The target is a DUF473 domain-containing protein from Archaea.

Target sequence: MRYVVLSGISQQVLKSLETNKVKTIEIRSPHNFLSALETNVGDVIFLTSTSLEDVRPGTTGIIAKINEKQISMHRMVQRTEDFYEEAEVQMARLQLQMKGHARVRRAECCAIGEATVVDADEMKFFEGR

Starting minibinder: MTYYEKLMMLVNEYGVDMEQEGNRIVLEFEKIKDGKKTEAEVEIHLYNGTQEELYQAAYEALYEVFILN

Here is the predicted structure of the unmutated complex.
Amino acid sequence: MRYVVLSGISQQVLKSLETNKVKTIEIRSPHNFLSALETNVGDVIFLTSTSLEDVRPGTTGIIAKINEKQISMHRMVQRTEDFYEEAEVQMARLQLQMKGHARVRRAECCAIGEATVVDADEMKFFEGR
Amino acid sequence: MTYYEKLMMLVNEYGVDMEQEGNRIVLEFEKIKDGKKTEAEVEIHLYNGTQEELYQAAYEALYEVFILN
């Protein structure tokens, strides 16, 4: 099954999603934001604590359905007499519903700067995580 | 309390100037850091969602600035 990937997700967030079954996460990293943009409400996605560059066959993670998706922009400007600083962040907020666990069979190479996608098999038994 | 009420508590406590147009909110304020006055502006634009979600985002932004700092 092909899934869009969110990588580098903290173990605490993954555990909370497993335990509570529904969790809202905020996505600020550029690569995960690009992946989130390509998703739709109702899609099932793959979440892993493994960093993007280390995702490979055998990588395990959580599959979850997107219940809600929200895109926002936050801009902050600060200035004093001596300096000016501006930062702009785009964020995705996803409400996720736990669907199960999966193991990567094949990671697709993102040669074109698109959403990261894996081909993963749903695990009927999950041990130790 | 609603997030609007929470937001307005911070706005009033810290003298924040708030302007809103639809799903966009602009917060302007001053803060003192290391004895130096800093002027700041935070703009939040929620491309979709509810007003309560917009106020939550604004509240969290001010909370970060004034409480968690």
């Amino acid at each position: 099954m092909r899934y869009v990937v969110l990588s580098g997700i903290s173990q605490q967030v993954l555990k909370s999603l497993e335990t509570n079954k529904v969790k809202t996460i905020e996505i600020r990293s550029p690569h995960n934001f690009l992946s989130a943009l390509e998703t739709n409400v109702g899609d099932v996605i793959f979440l892993t604590s493994t960093s993007l560059e280390d995702v490979r066959p055998g990588t395990t993670g959580i599959i979850a359905k997107i219940n809600e998706k929200q895109i926002s922009m936050h801009r902050m400007v600060q200035r004093t007499e001596d300096f000016y600083e501006e930062a702009e962040v785009q964020m995705a907020r996803l409400q996720l519903q736990m669907k199960g666990h999966a193991r990567v069979r094949r990671a697709e190479c993102c040669a074109i700067g698109e959403a990261t996608v894996v081909d993963a098999d749903e695990m009927k038994f999950f041990e130790g995580r | 309390m609603t997030y609007y009420e929470k937001l307005m508590m911070l706005v009033n406590e810290y003298g924040v100037d708030m302007e809103q147009e639809g799903n966009r909110i602009v917060l302007e304020f001053e803060k003192i850091k290391d004895g130096k006055k800093t002027e700041a502006e935070v703009e939040i634009h929620l491309y979709n969602g509810t007003q309560e979600e917009l106020y939550q985002a604004a509240y969290e932004a001010l909370y970060e600035v004034f409480i968690l700092n």

All structures and effects on binding described here were computed, and none was measured.

The first variant combined V42A, L46V and G49R, and its predicted binding was greatly reduced relative to the starting design, which remained the reference. On the binder's third strand, V42 had rested against target M76 and L46 against target Q70, while G49 sat in a loop without a steady partner. Trimming those side chains may have cost packing, but the variant could not be placed reliably on the target, so its contacts are unknown.

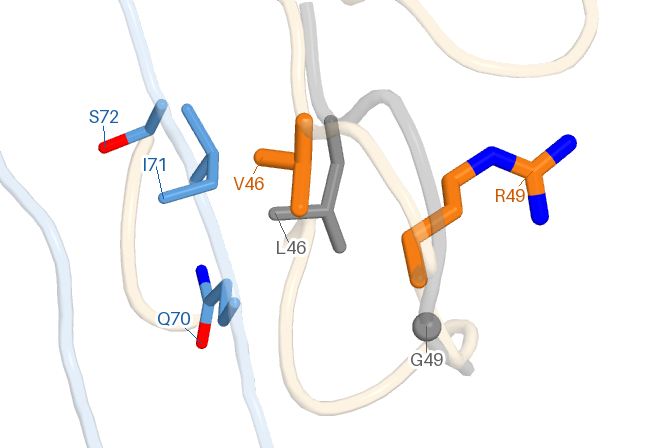
L46V and G49R near target Q70, I71 and S72, with old side chains in gray, new ones in orange and target residues in blue. These views use one predicted model apiece and draw its polar contacts as dashes; only those that persist from model to model count as bonds in the text.

V42W with E43M was predicted to be about neutral for binding, and neither change was kept. W42 still lay against target M76 and added a hydrogen bond to target H74. M43 preserved the backbone hydrogen bond to target R75 and leaned on both R75 and M73, but the salt bridges from binder E43 and E41 to R75 disappeared. The new contacts may have offset the lost charge pairing.

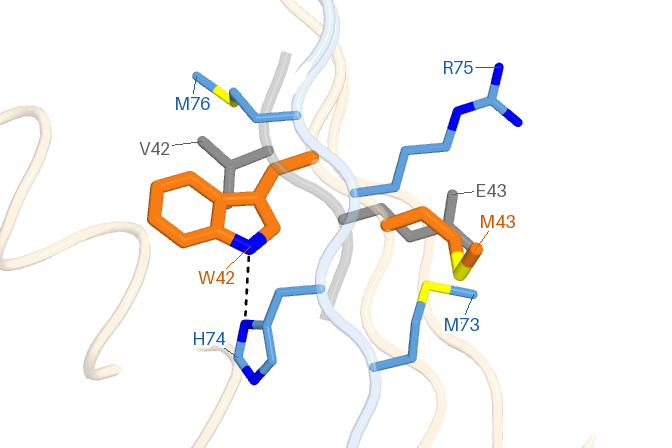
V42W and E43M beside target M73, H74, R75 and M76.

The E43R and V65I variant, set against the reference, was a weaker predicted binder. E43 had paired with target R75, whereas V65, on the second helix, only grazed target M76. No dependable complex emerged, though repulsion between the new arginine and R75 is a reasonable guess at the cause.

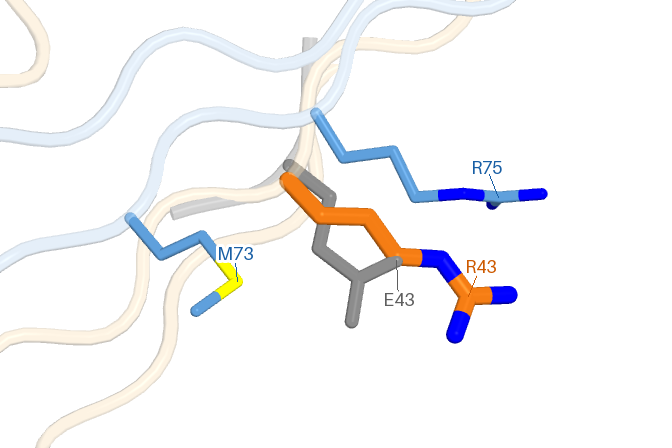
E43R beside target M73 and R75.

Predicted binding improved after N48I and Q56K, and this variant became the reference. At the end of the third strand, N48 had hydrogen-bonded to the backbone of target K69 and I71. I48 made a backbone-to-backbone bond with I71 and laid its side chain against that residue. On the helix, Q56 had skimmed target R93, and K56 put a like charge near it. Isoleucine, which is nonpolar and suits strands, seems the likelier contributor, although the changes were not tested separately.

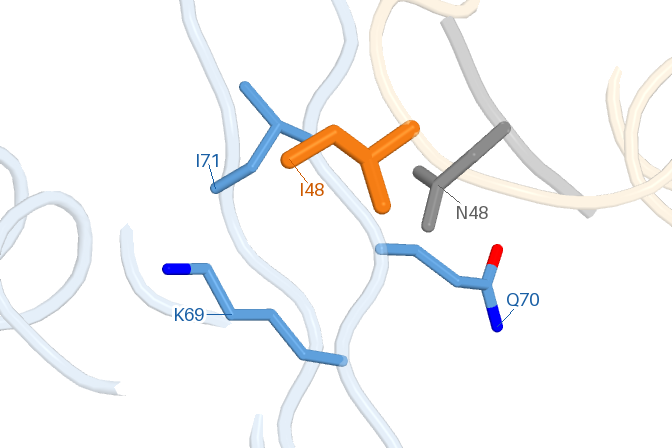
N48I beside target K69, Q70 and I71.

K31R together with E43K was computed to be unfavorable for binding. Position 31, on the second strand, had only marginal contact with target Q78 as either residue. K43 held the backbone bond to target R75, but it lost the packing against target M73 and replaced a salt bridge with neighboring positive charges. As with the earlier arginine, repulsion was a plausible cause.

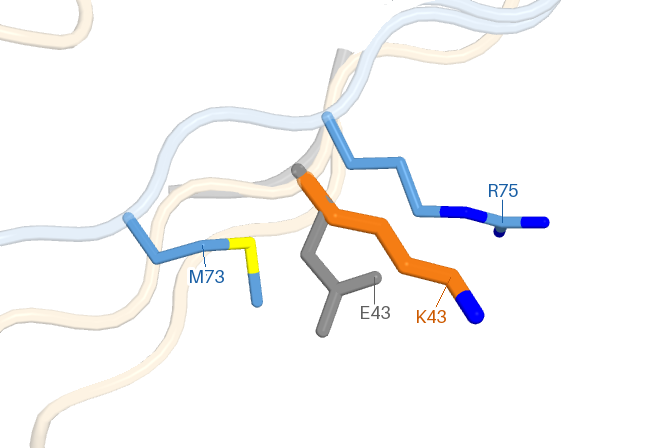
E43K beside target M73 and R75.

The L46Y and E53N variant was a stronger predicted binder than the reference and took its place. L46 had been touching target S72, and the larger tyrosine covered both Q70 and S72. On the helix, N53 stayed against target Q70 while removing a negative charge close to target E68. Either broader packing or relief of repulsion could have helped, even though binder I44 lost its contact with target H74.

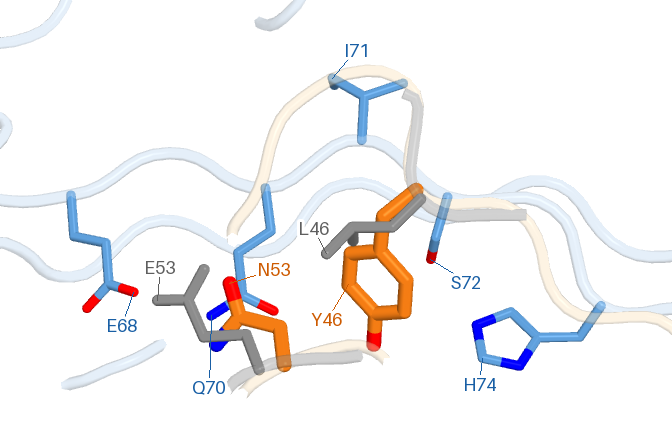
L46Y and E53N among target E68, Q70, I71, S72 and H74.

After E39W, Y47Q and A57E, predicted binding fell sharply. On the third strand, W39 kept the backbone bond to target R79 but exchanged a salt bridge with it for packing. Q47 retained the tyrosine's contacts with target I71 and S72 but no longer reached M73. On the helix, A57 had scarcely met target H74, whereas E57 pressed against it and formed a salt bridge with target R93. The strand losses may have outweighed these gains, or glutamate may have fitted poorly despite its contacts.

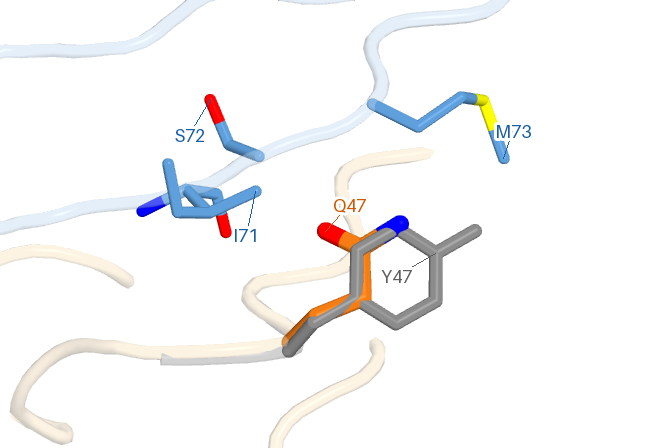
Y47Q beside target I71, S72 and M73.

E41Y with E43R was predicted to be strongly unfavorable for binding. Both glutamates had formed salt bridges with target R75, so this variant removed those partners and added a positive charge. That probably suited the arginine badly, but the modelled placement was too uncertain to show new contacts.

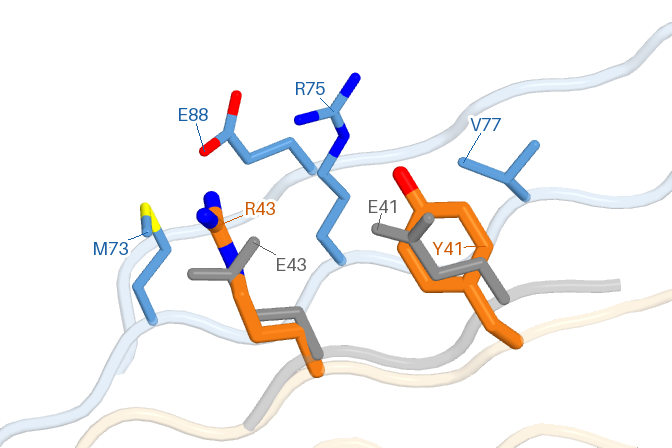
E41Y and E43R near target M73, R75, V77 and E88.

The variant carrying Y46L, K56Q and A57D was a stronger binder in the prediction and became the reference. Positions 46 and 56 returned to their starting residues, with L46 touching target Q70 but giving up S72, and Q56 brushing target R93 where the lysine had by then no steady contact. Unlike the small alanine, D57 hydrogen-bonded to target Q70 and H74, sat against H74 and formed a salt bridge with R93.

Binder I44 also regained target H74, and binder E60 paired with R93, though near the like charge of target E26. A short carboxylate looks well matched to this polar patch, but the reversions may have shared in the gain.

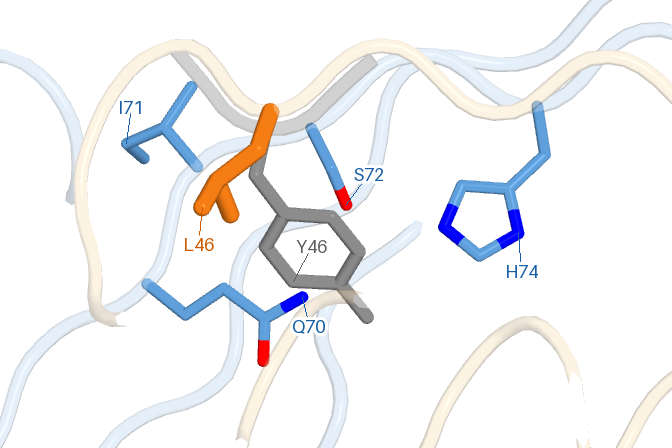
Y46L beside target Q70, I71, S72 and H74.

Predicted binding was much reduced after A40L, E43D and L46D, all on the third strand. L40 made firmer contact with target Q78 than alanine had. D43 kept its charge and backbone bond, yet lost both the salt bridge to target R75 and the packing against target M73, suggesting that aspartate was too short. D46 added a hydrogen bond to target Q70, while binder Y47 slipped off target S72. Aspartate's low preference for strands may have added to the cost.

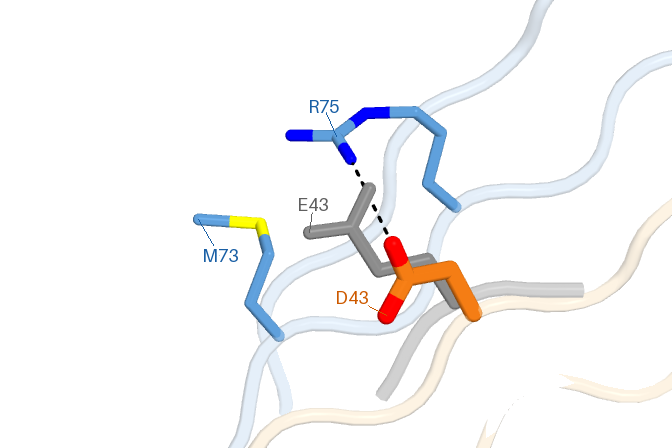
E43D beside target M73 and R75.

The combination of E41A, I44Y and I48D was computed to be very unfavorable for binding. A41 kept the backbone bond to target V77 but could not pair with R75. Y44 lay against target H74 as isoleucine had, and D48 held on to target I71 but lost K69. On the binder's helix, D57 stopped packing against H74 and E60 lost its bridge to target R93. With losses so widespread, no single change can be blamed.

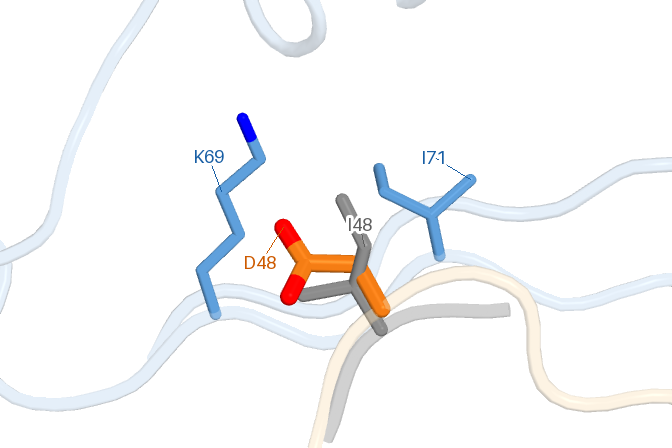
I48D beside target K69 and I71.

Set against the reference, the E41Q, L46D and Q56F variant was a far weaker predicted binder. It neutralized a partner of target R75, put a charge where leucine had met target Q70, and placed a ring where glutamine had lightly touched target R93. No reliable bound arrangement was obtained, so the lost charge pairing and a less favorable strand residue are only possible explanations.

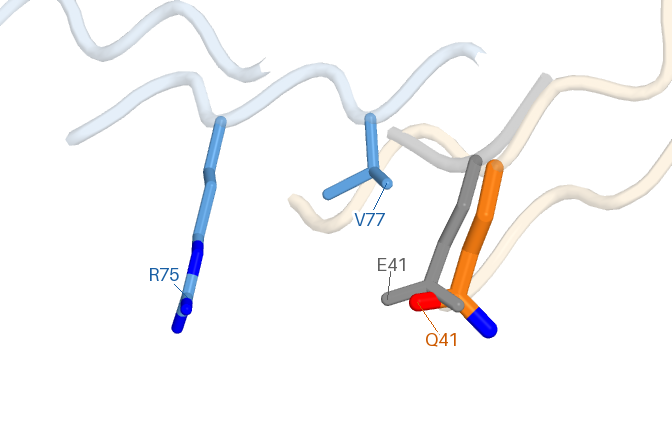
E41Q beside target R75 and V77.

Modelled binding declined after E39W, E43F and N53H. W39 added packing against target V77 and R79, and H53 stayed against target Q70 as asparagine had. F43 covered target M73 and R75 with its backbone bond intact, but gave up the salt bridge. Methionine had made a similar trade in a neutral variant, so that loss alone does not settle the cause, and the ring's shape or the accompanying changes may have mattered.

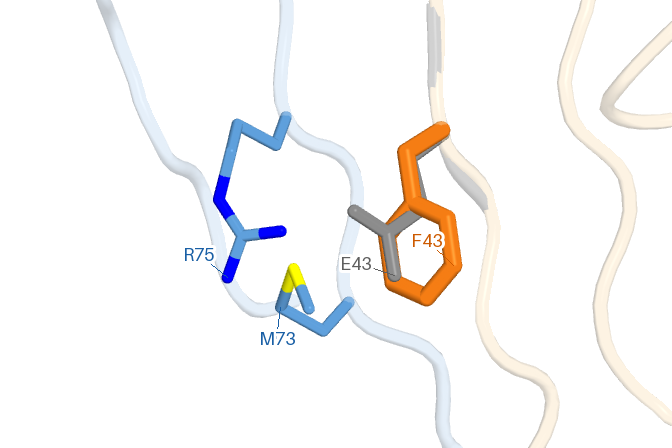
E43F beside target M73 and R75.

I44A, Y47W and Q56H together had a strongly unfavorable predicted effect. Alanine at 44 hardly reached target H74, where isoleucine had been well seated. W47 kept the backbone bond to target I71 and contact with I71 and M73, but lost S72, and H56 had no steady partner in place of glutamine's faint contact with target R93. Thinner packing along the strand is the most plausible reading.

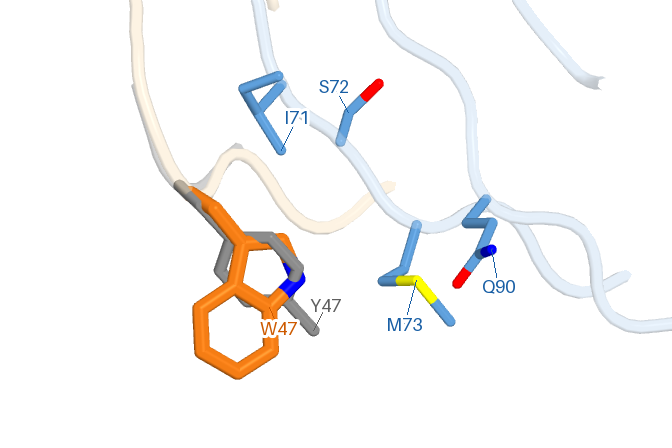
Y47W beside target I71, S72, M73 and Q90.

The K37E and D57S variant was expected to bind more weakly than the reference. Position 37, early in the third strand, stayed at the fringe near target T80. S57 preserved the hydrogen bond to target Q70 but lost aspartate's interactions with target H74 and R93. This points to a role for the carboxylate, although the charge reversal at 37 cannot be excluded. New contacts from binder K31 to target Q78 and from binder K33 to target E85 apparently did not compensate.

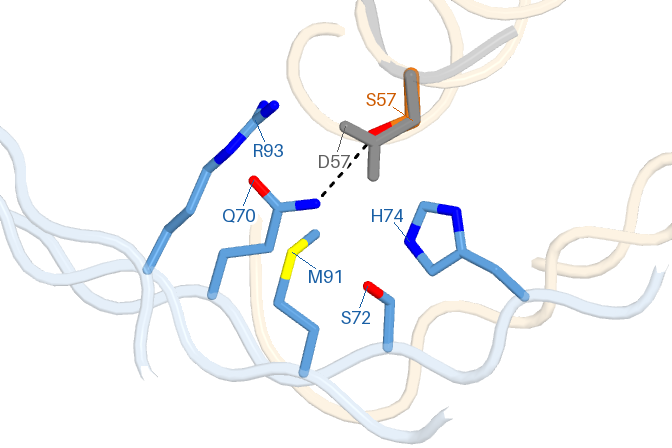
D57S among target Q70, S72, H74, M91 and R93.

Predicted binding dropped after E41R and D57E. R41 retained the backbone bond to target V77 but lost the salt bridge with R75. The longer E57 hydrogen-bonded to target Q70, S72 and H74, yet no longer paired with R93, and binder L46 came away from Q70. Glutamate at 57 had reached R93 in an earlier variant, so its fit seems to depend on the surrounding residues, and the loss at 41 may have mattered as much.

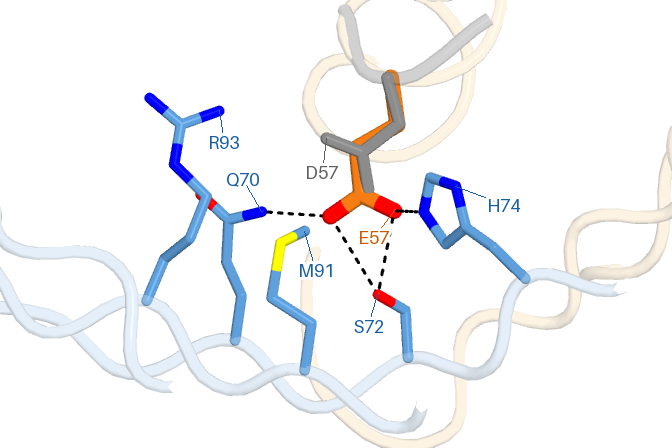
D57E among target Q70, S72, H74, M91 and R93.

E41D with Q56M was unfavorable for binding in the prediction. D41 maintained the backbone bond to target V77 without bridging to R75. M56 settled against target R93 more closely than glutamine had, while binder D57 lost its hydrogen bond to target H74. As at position 43, a shorter acid seemed unable to stand in for glutamate, though the disturbance on the helix could also have contributed.

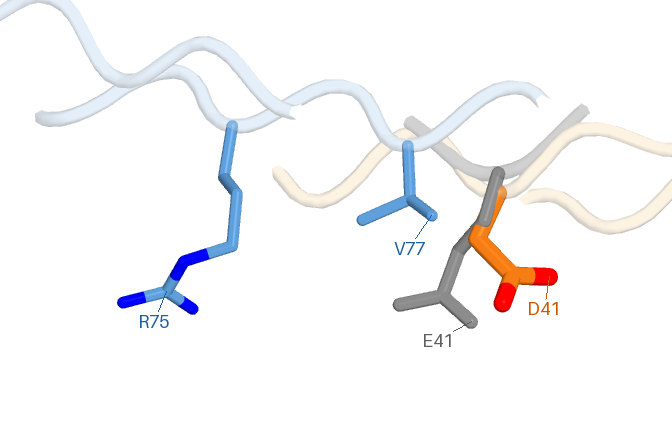
E41D beside target R75 and V77.

The V42Y and H45E variant, compared with the reference, was a weaker predicted binder. Y42 kept valine's contact with target M76 and added packing and a hydrogen bond to target H74. E45 held the backbone bond to target M73 but lost histidine's packing against it. Since a large aromatic at 42 had been tolerated alongside E43M, the loss at 45 is the more likely explanation.

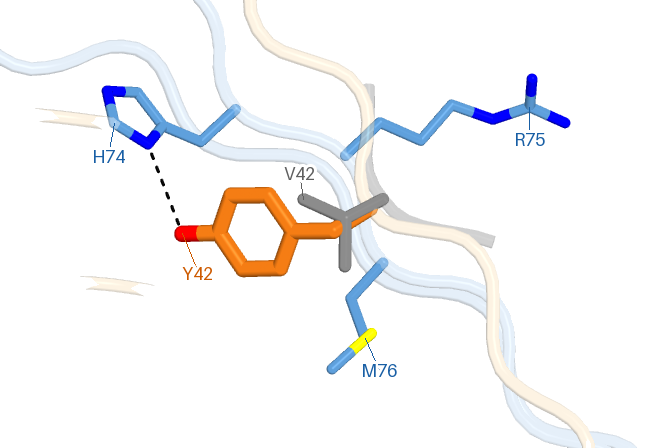
V42Y beside target H74, R75 and M76.

The best design overall was the reference established by Y46L, K56Q and A57D. It differed from the start by N48I, E53N and A57D, had a confidently modelled interface, and was predicted to bind far better.

Final sequence: MTYYEKLMMLVNEYGVDMEQEGNRIVLEFEKIKDGKKTEAEVEIHLYIGTQENLYQDAYEALYEVFILN

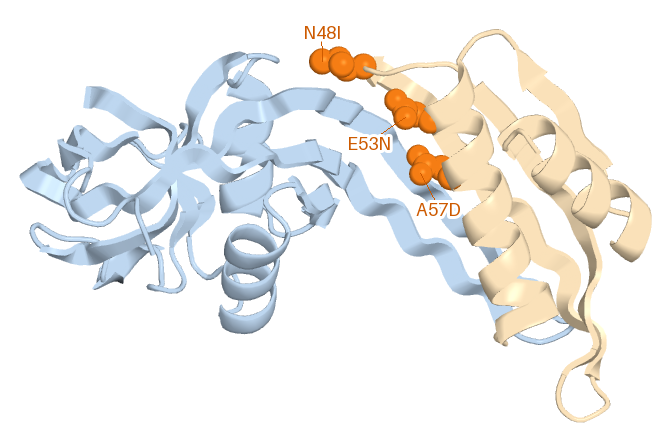
The whole final complex, with the target in pale blue, the binder in pale orange and side chains that differ from the start as orange spheres.

For this target, the predictions favored a binder strand paired along the target's own, with backbone hydrogen bonds from binder positions 39, 41, 43, 45 and 47–48 to target R79, V77, R75, M73 and I71, respectively. Glutamates at 41 and 43 supplied both the charge and the reach for target R75. The rest of the strand did best with nonpolar or ring-bearing side chains: V42 against target M76, I44 against H74, H45 against M73, L46 against Q70, Y47 across I71 to M73, and I48 against K69 and I71. On the helix, the preferred arrangement had a neutral asparagine at 53 against target Q70, an aspartate at 57 engaging target Q70, H74 and R93, and E60 also pairing with R93.

The predictions argued against positive charges or shorter acids at 41 and 43, aspartate at 46 or 48, and replacements that gave up packing at 44, 45 or 47. Extra bulk at 39 or 42 added contacts but never appeared in an improved variant. Every variant carried several changes, so these preferences are inferences, with the most repeated support for keeping glutamates opposite target R75.